Editing a minibinder against a cyanobacterial ATPase

The target is an ATPase from Cyanophyceae, possibly a single domain of it: MSEDAAEILSNKGLKDEEKWGELIRLYGGNPSWLNILATTIEDLFNGSVDRFLSYPSLCLGDLDPILQEYYQRLSASEKIVIQWLANQEAADIFQKPVGAIRESPLRDADFLTAIQSLRKRGLIEKVCDDRGELLLAVPALFKEYVKHQ

The starting design is a 94-residue minibinder: DKKEEFRKELIALIMKYQAAQMMLEAYKEEYKELKKEFKEVQKEMKKNSNAYLKAKAIILIFQALDILFIIHEIKQELERLEEEIERLIEEAEQ

Computed backbone of the complex, before any changes:
Amino acid sequence: MSEDAAEILSNKGLKDEEKWGELIRLYGGNPSWLNILATTIEDLFNGSVDRFLSYPSLCLGDLDPILQEYYQRLSASEKIVIQWLANQEAADIFQKPVGAIRESPLRDADFLTAIQSLRKRGLIEKVCDDRGELLLAVPALFKEYVKHQ
Amino acid sequence: DKKEEFRKELIALIMKYQAAQMMLEAYKEEYKELKKEFKEVQKEMKKNSNAYLKAKAIILIFQALDILFIIHEIKQELERLEEEIERLIEEAEQ
Repeated sequence: MSEDAAEILSNKGLKDEEKWGELIRLYGGNPSWLNILATTIEDLFNGSVDRFLSYPSLCLGDLDPILQEYYQRLSASEKIVIQWLANQEAADIFQKPVGAIRESPLRDADFLTAIQSLRKRGLIEKVCDDRGELLLAVPALFKEYVKHQ
Repeated sequence: DKKEEFRKELIALIMKYQAAQMMLEAYKEEYKELKKEFKEVQKEMKKNSNAYLKAKAIILIFQALDILFIIHEIKQELERLEEEIERLIEEAEQ
């Protein structure tokens, strides 16, 4: 590959030199972008190109297929609950969805089962307010995807 | 007249420059916080990896790339504004 590209990676002190060819092939058409990429690898992966490449393709927008897969595996009840949570900053789980008329109201057991399943999957998380009360929220990164569904 | 018009234009450019500097510092702080969050995600994945933690890690990587790109763009805008301010001052001295 280009000597300029290899110099950029070397100047950042990146590891796994045998993997640099793959990195340059995938991302190396713009020196400024390659510098940004190398900085990210140094900062997030302690310079390990191999660990960076272990993630799926990192093109802008690649996250939608991953988030879509996780969302599509949700049951109807889980989708109702996570939609309700996503449209709030955080929620007391005793507040049932009031807008469920078009989506059939959930029974209490289905609601609690969905909450437990979503927590087990890591798709909602506990947050505490100033008073230490238990609230639930969709983490910000998944929240935006859910709101547009 | 022309002296007042020059002063208004120069002040506007200086205000844009200062705003860009403030944006640069804000994005640098956001990047710093993102690095901390990524380290926490990596730590949690070692203990109990799940689908959401993997997605969150990937999202943080994209956000890091985006923030660094924005920082690069702001630095270029700061250079452009410096040149424009210098040109404006030189024109006023003629």

All complexes here are computer models, and the binding outcomes are predictions drawn from them rather than measurements.

The site is largely helical. The binder's second helix lays I58, I61, F62, L65, L68 and F69 across a mostly hydrophobic target surface that includes W33, I36, L37, F45, Y55, L58 and L63. From its first helix, F38 meets target L44 and F45, while Y31 and K35 reach target D43. Each candidate edits the best binder so far, called the reference.

1. Y31R+L68N tightens the binder's predicted hold on the target. Binder L68 rests against target I36 and T39, whereas N68 hydrogen-bonds to target T40 and D43. R31 gives up the tyrosine's hydrogen bond to D43, and binder K35 gains a salt bridge to it. An amide plausibly suits this polar patch better than leucine, though neither edit is tested alone. Both enter the reference.

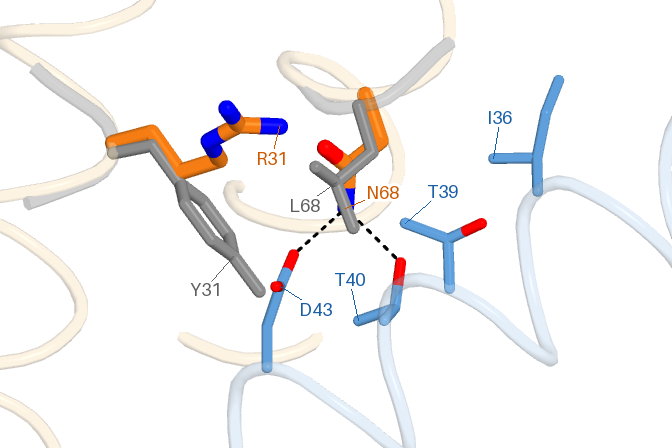
L68N and Y31R near target I36, T39, T40 and D43, with the old binder laid onto the new pose, old side chains gray, new ones orange and target residues blue. Here and below, any dashes link polar atoms that lie close in one sampled model; the text counts only contacts that most of the models share.

2. Introducing R31E+E37K+A57K+Q63N sharply lowers predicted affinity. No reliable pose emerges, so only the old contacts offer clues. E31 would put a negative charge near target D43, K57 could crowd target Y55, and the shorter N63 might miss glutamine's hydrogen bond to the backbone of target G122. The reference stays.

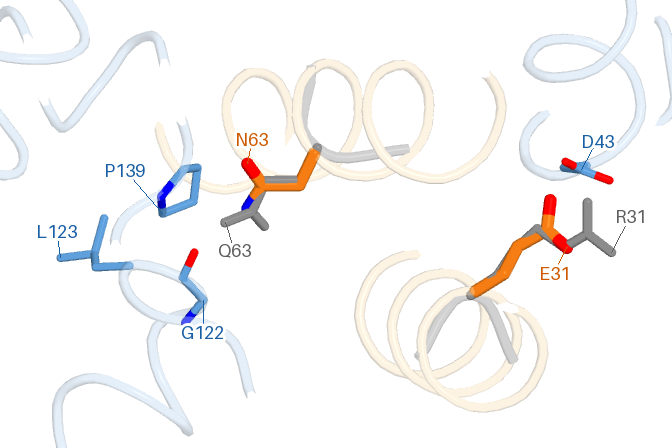
Q63N and R31E laid onto the earlier pose, with target D43, G122, L123 and P139.

3. The Y27M+F38L variant is predicted to bind worse and is dropped. Its placement on the target is uncertain. In the reference, binder Y27 only grazes target V127, while F38 sits against target L44 and F45. Losing the ring's broad packing surface is the likelier cost, but the edits are not separated.

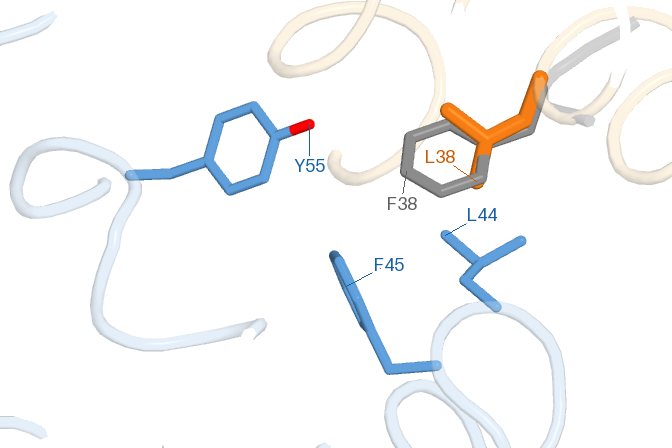
F38L laid onto the earlier pose beside target L44, F45 and Y55.

4. When introduced into the reference, E37D+Y52F has essentially no effect on predicted binding. D37 loses a faint contact with target K120 and R121. F52 keeps the tyrosine's packing against target Y70 but not R73, which suggests that the hydroxyl contributes little. Neither edit is kept.

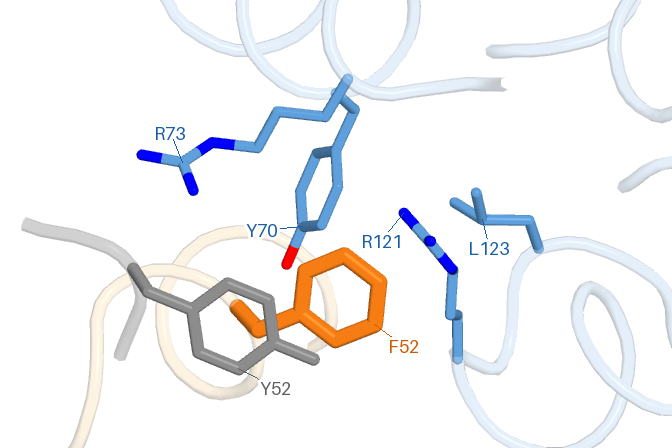
Y52F among target Y70, R73, R121 and L123.

5. K35R+Y52Q weakens predicted binding. R35 preserves both the packing and the salt bridge with target D43. Q52, however, only brushes target Y70 and R73, where tyrosine packs, and binder I58 loses target I66. Since phenylalanine is tolerated at position 52, the missing aromatic ring is the probable cause. The pair is discarded.

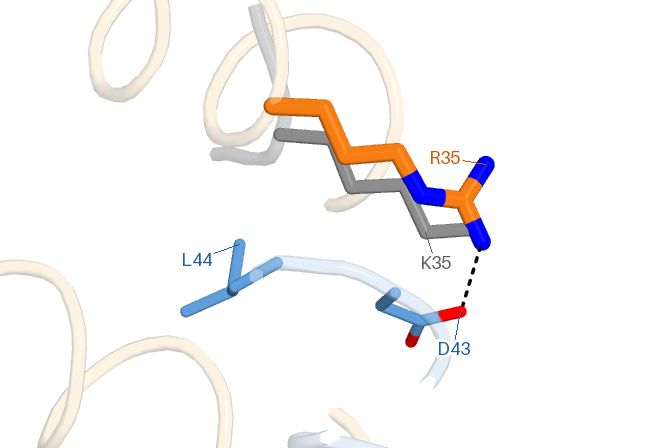
K35R beside target D43 and L44.

6. With E30L+L34F, the modelled interaction is about as strong as before. L30 turns a marginal approach to target K126 into packing, while F34 loses leucine's slight touch on target L44. Binder A55 also picks up target Y70. Added contact evidently need not bring a benefit, and the reference stands.

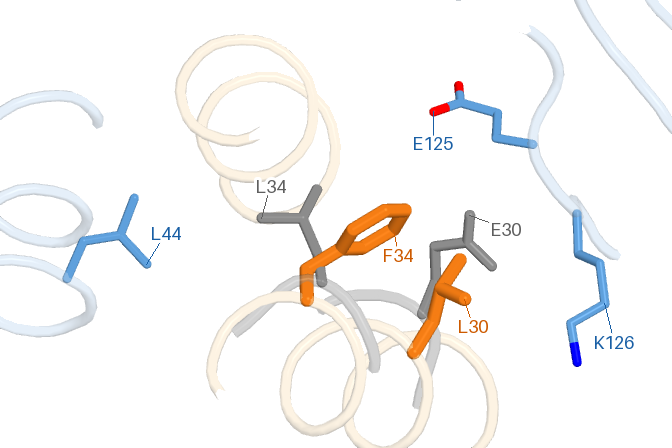
E30L and L34F with target L44, E125 and K126.

7. K35I+H72F makes the predicted hold tighter. I35 still lies against target D43, although lysine's salt bridge is gone. Binder H72 has no steady partner, whereas F72 settles onto target S32 and I36. The new nonpolar packing may outweigh the lost charge pair, since salt bridges exposed to water are often worth little. Both edits are carried forward.

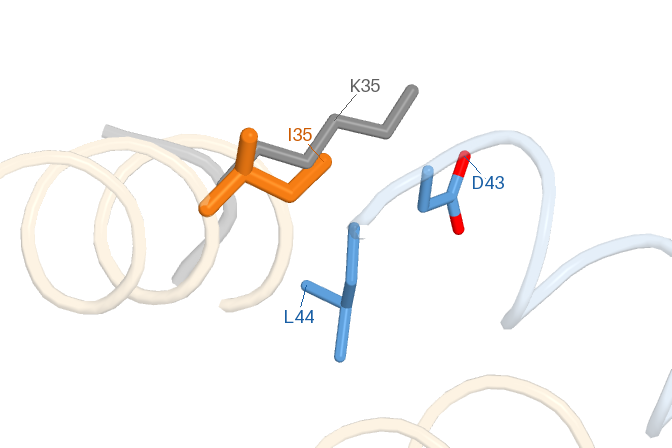
K35I next to target D43 and L44.

8. Introducing L13N+F62L+F69M+Q76V raises predicted affinity. L62 keeps target L58 and L141 but releases L63. M69 retains the phenylalanine's contact with target I36 and adds W33, perhaps because a flexible chain fits where a rigid ring cannot. Binder K56 gains target Y70, while positions 13 and 76 have no steady contact before or after. Credit cannot be divided, and all four edits join the reference.

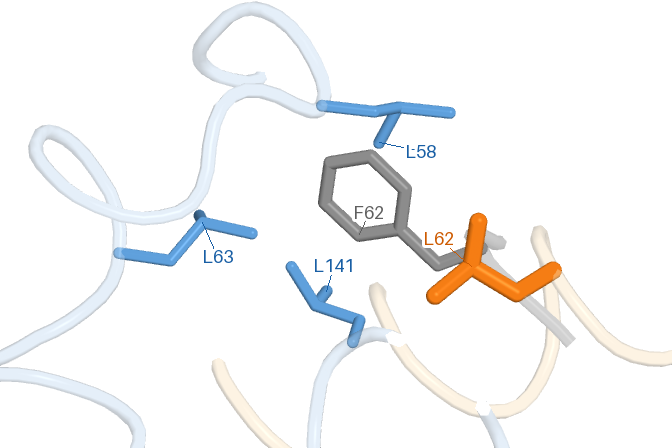
F62L with target L58, L63 and L141.

9. The Q63A+A64S+L65I+R80L variant shows no clear gain or loss in predicted binding. A63 gives up a hydrogen bond to the backbone of target G122, while S64 adds one to target T40. I65 keeps leucine's packing against target L37 and T40 and reaches W33. Position 80 stays out of contact. Gains and losses may cancel, and the edits are set aside.

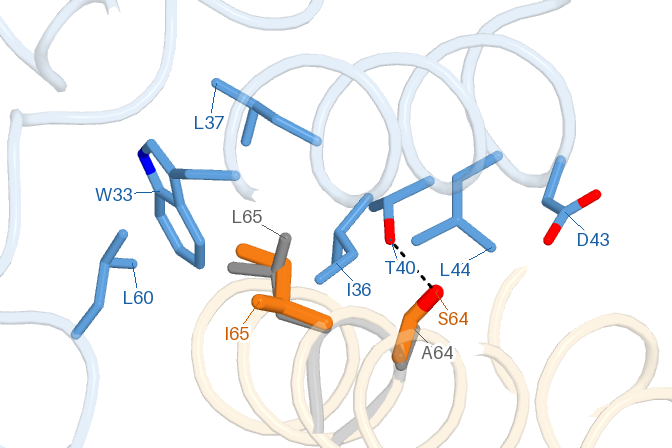
L65I and A64S near target W33, L37, T40 and L44, with the old binder laid onto the new pose.

10. When introduced together, F38L+K54E+L60V+L62T severely impairs predicted binding. The small, polar T62 scarcely reaches target L58 and loses L141, and binder F72 comes off target S32 and I36. L38 still meets target L44 and F45, while E54 and V60 shed only marginal contacts. Poorer hydrophobic cover at position 62 is a reasonable suspect, though F38L also appears in candidate 3. Nothing is kept.

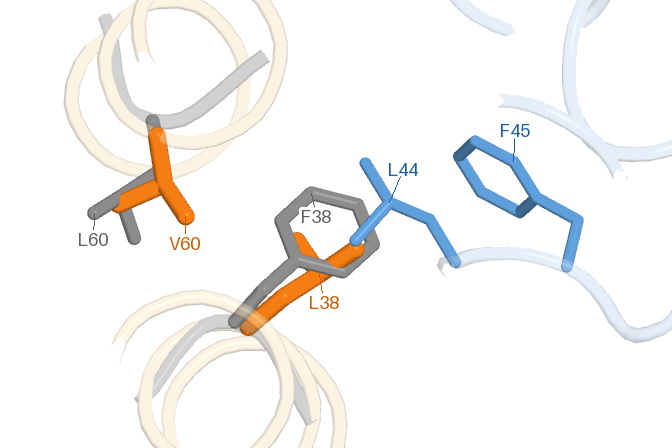
F38L and L60V by target L44 and F45, with the old binder laid onto the new pose.

11. K39R+Y52E+L62F+A64F greatly weakens predicted binding. Yet R39 gains hydrogen bonds to the target backbone at D43 and L44, F62 recovers target L63, and F64 extends from target L44 to T40 and D43. Against that, E52 largely leaves target Y70 and R73, and binder I35, K56 and I58 lose contacts. The missing ring at 52 or added bulk at 64 may disturb how the helix sits. The reference is unchanged.

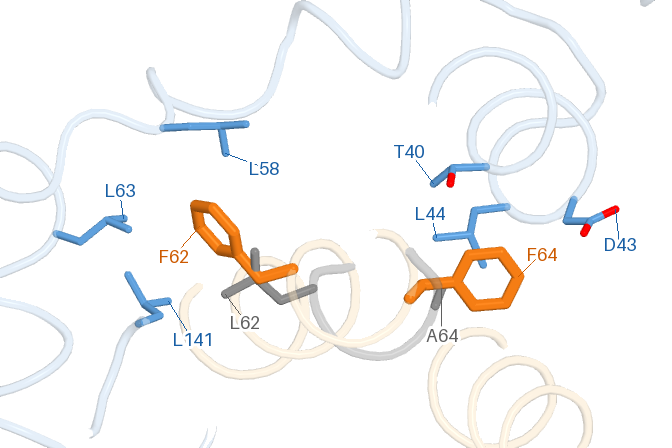
L62F and A64F with target T40, D43, L44, L58, L63 and L141.

12. Due to I58K+D66K+E73S+E77D, the modelled interaction is reinforced, and the pose shifts. K58 trades isoleucine's packing against target Y55, P56, L63 and I66 for contact with L58 and a salt bridge to D62. Binder D66 sits near the like-charged target E125, whereas K66 lies against target I66 and E69. Two idle positions also engage: S73 hydrogen-bonds to target R73 and R121, and D77 forms a salt bridge with R121. Binder Y52 leaves target Y70 and R73. Better charge matching probably favors the new pose, and the four edits are adopted as a group.

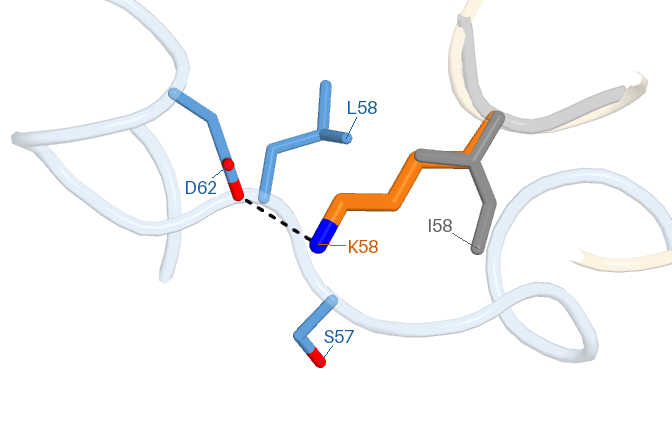
I58K near target S57, L58 and D62, with the old binder laid onto the new pose.

13. R31K+F38M+K39F+I74W leaves the predicted hold about the same. K31 gains a salt bridge to target D43, M38 keeps target L44 and F45 while adding Y55, and W74 leans on target R73. F39 has no steady partner, and binder L65, N68 and M69 each lose some packing, which may offset the gains. Methionine seems tolerable at 38, but the edits are not retained.

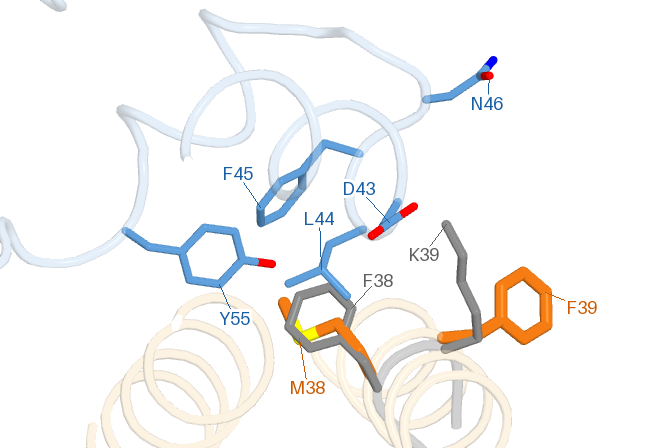
F38M and K39F with target D43, L44, F45, N46 and Y55.

14. Introducing R31K+L62H+M69Y+V76Y lowers predicted affinity. K31 again pairs with target D43, and Y69 keeps methionine's partners. H62 leaves target L58 and hydrogen-bonds to the backbone of target D62, while binder K58 loses its salt bridge to that residue. Y76 touches target K120 but not R121, whereas valine now touches both. The larger side chains may unsettle their neighbors, and the reference stays.

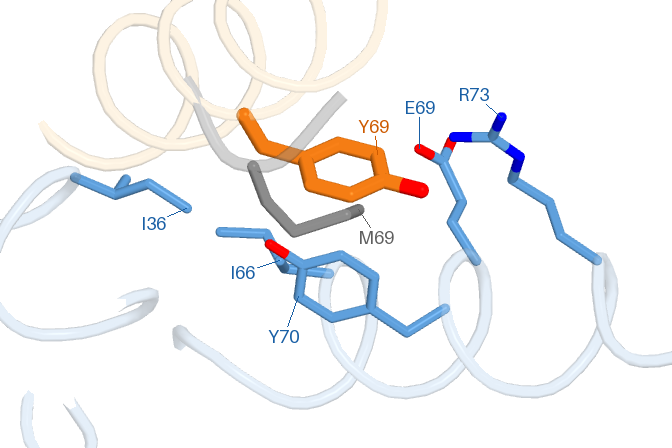
M69Y among target I36, I66, E69, Y70 and R73.

15. The S73A+E83R variant binds worse in the prediction and is dropped. A73 still touches target Y70 but has no hydroxyl to bond with target R73 and R121. At binder position 83, a salt bridge with target K120 gives way to two positive charges close together. Either change could cost binding along this basic patch.

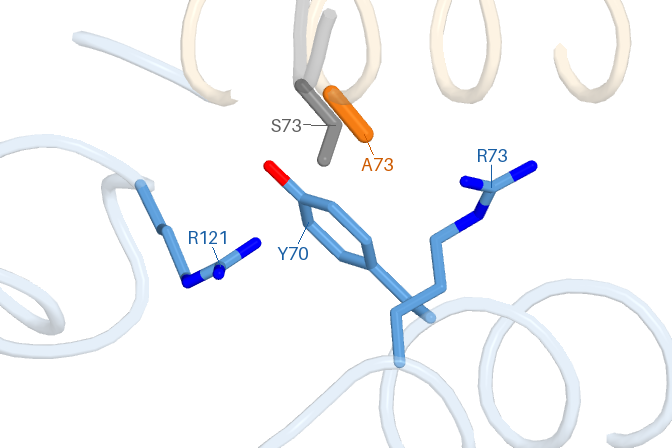
S73A with target Y70, R73 and R121.

16. When introduced into the reference, R31K+I35K+A57H+L65N strongly impairs predicted binding, and no dependable pose is found. Binder L65 normally packs against target L37, T40 and I66, so asparagine would bring an amide into largely nonpolar surroundings. H57 may also crowd target Y55. Lysines at 31 and 35, near target D43, are less suspect because each appears in earlier, well-placed designs. All four edits are discarded.

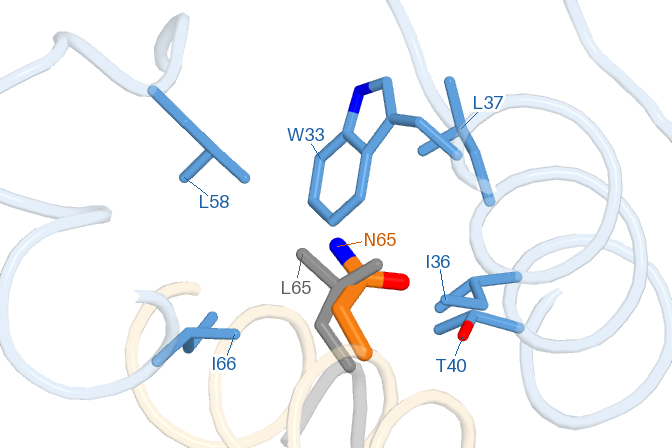
L65N laid onto the earlier pose, with target W33, I36, L37, T40, L58 and I66.

17. Due to Q42V+L65R+V76E+E83R, the modelled interaction is badly undermined, and the binder cannot be placed with confidence. R65 would push a long, charged side chain into leucine's hydrophobic seat, and R83 would again face target K120. E76 replaces valine's packing against target K120 and R121, while V42 replaces only glancing contacts. Burying a charge at 65 is plausibly the largest cost. The reference stands.

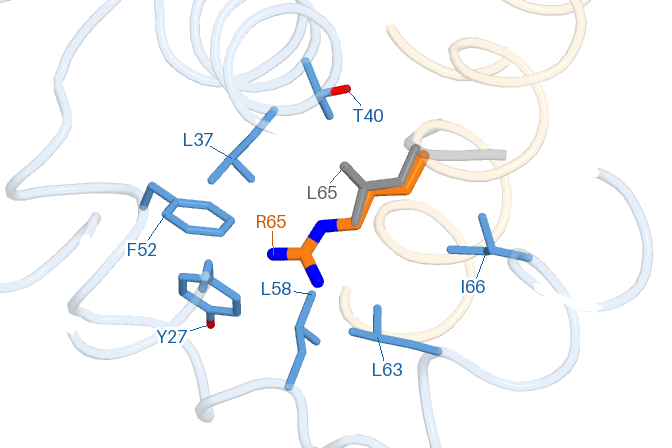
L65R laid onto the earlier pose, with target L37, T40, F52, L58, L63 and I66.

The best design is candidate 12, which is predicted to bind far better than the start and has a confidently modelled interface. It carries Y31R+L68N, K35I+H72F, L13N+F62L+F69M+Q76V and I58K+D66K+E73S+E77D.

Its sequence is: DKKEEFRKELIANIMKYQAAQMMLEAYKEERKELIKEFKEVQKEMKKNSNAYLKAKAKILILQALKINMIIFSIKVDLERLEEEIERLIEEAEQ

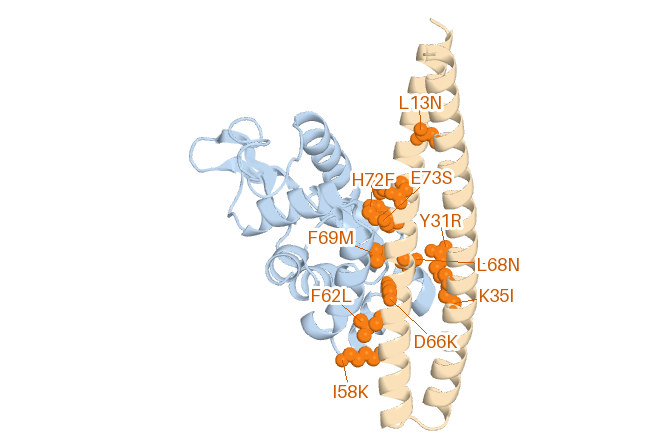
The whole final complex, with the target pale blue, the binder pale orange and side chains that differ from the start as orange spheres.

For this target, the predictions favor a hydrophobic core carried mainly by the binder's second helix. Binder I61, L62 and L65 cover target L37, L44, F45, Y55 and L58, supported by F38 from the first helix. A flexible M69 and an aromatic F72 extend that cover over target I36. Small residues appear to suit binder positions 57 and 64.

Around the core, the predictions favor polar side chains matched to the target: an amide at binder 68 for target T40 and D43, a positive charge at 58 for target D62, a small hydroxyl at 73 for target R73 and R121, and acids at 77 and 83 for target R121 and K120. They disfavor polar or charged residues at binder 62 and 65, bulk at 57 and 64, leucine at 38 and a positive charge at 83. Because every candidate combines edits, each of these preferences remains an inference.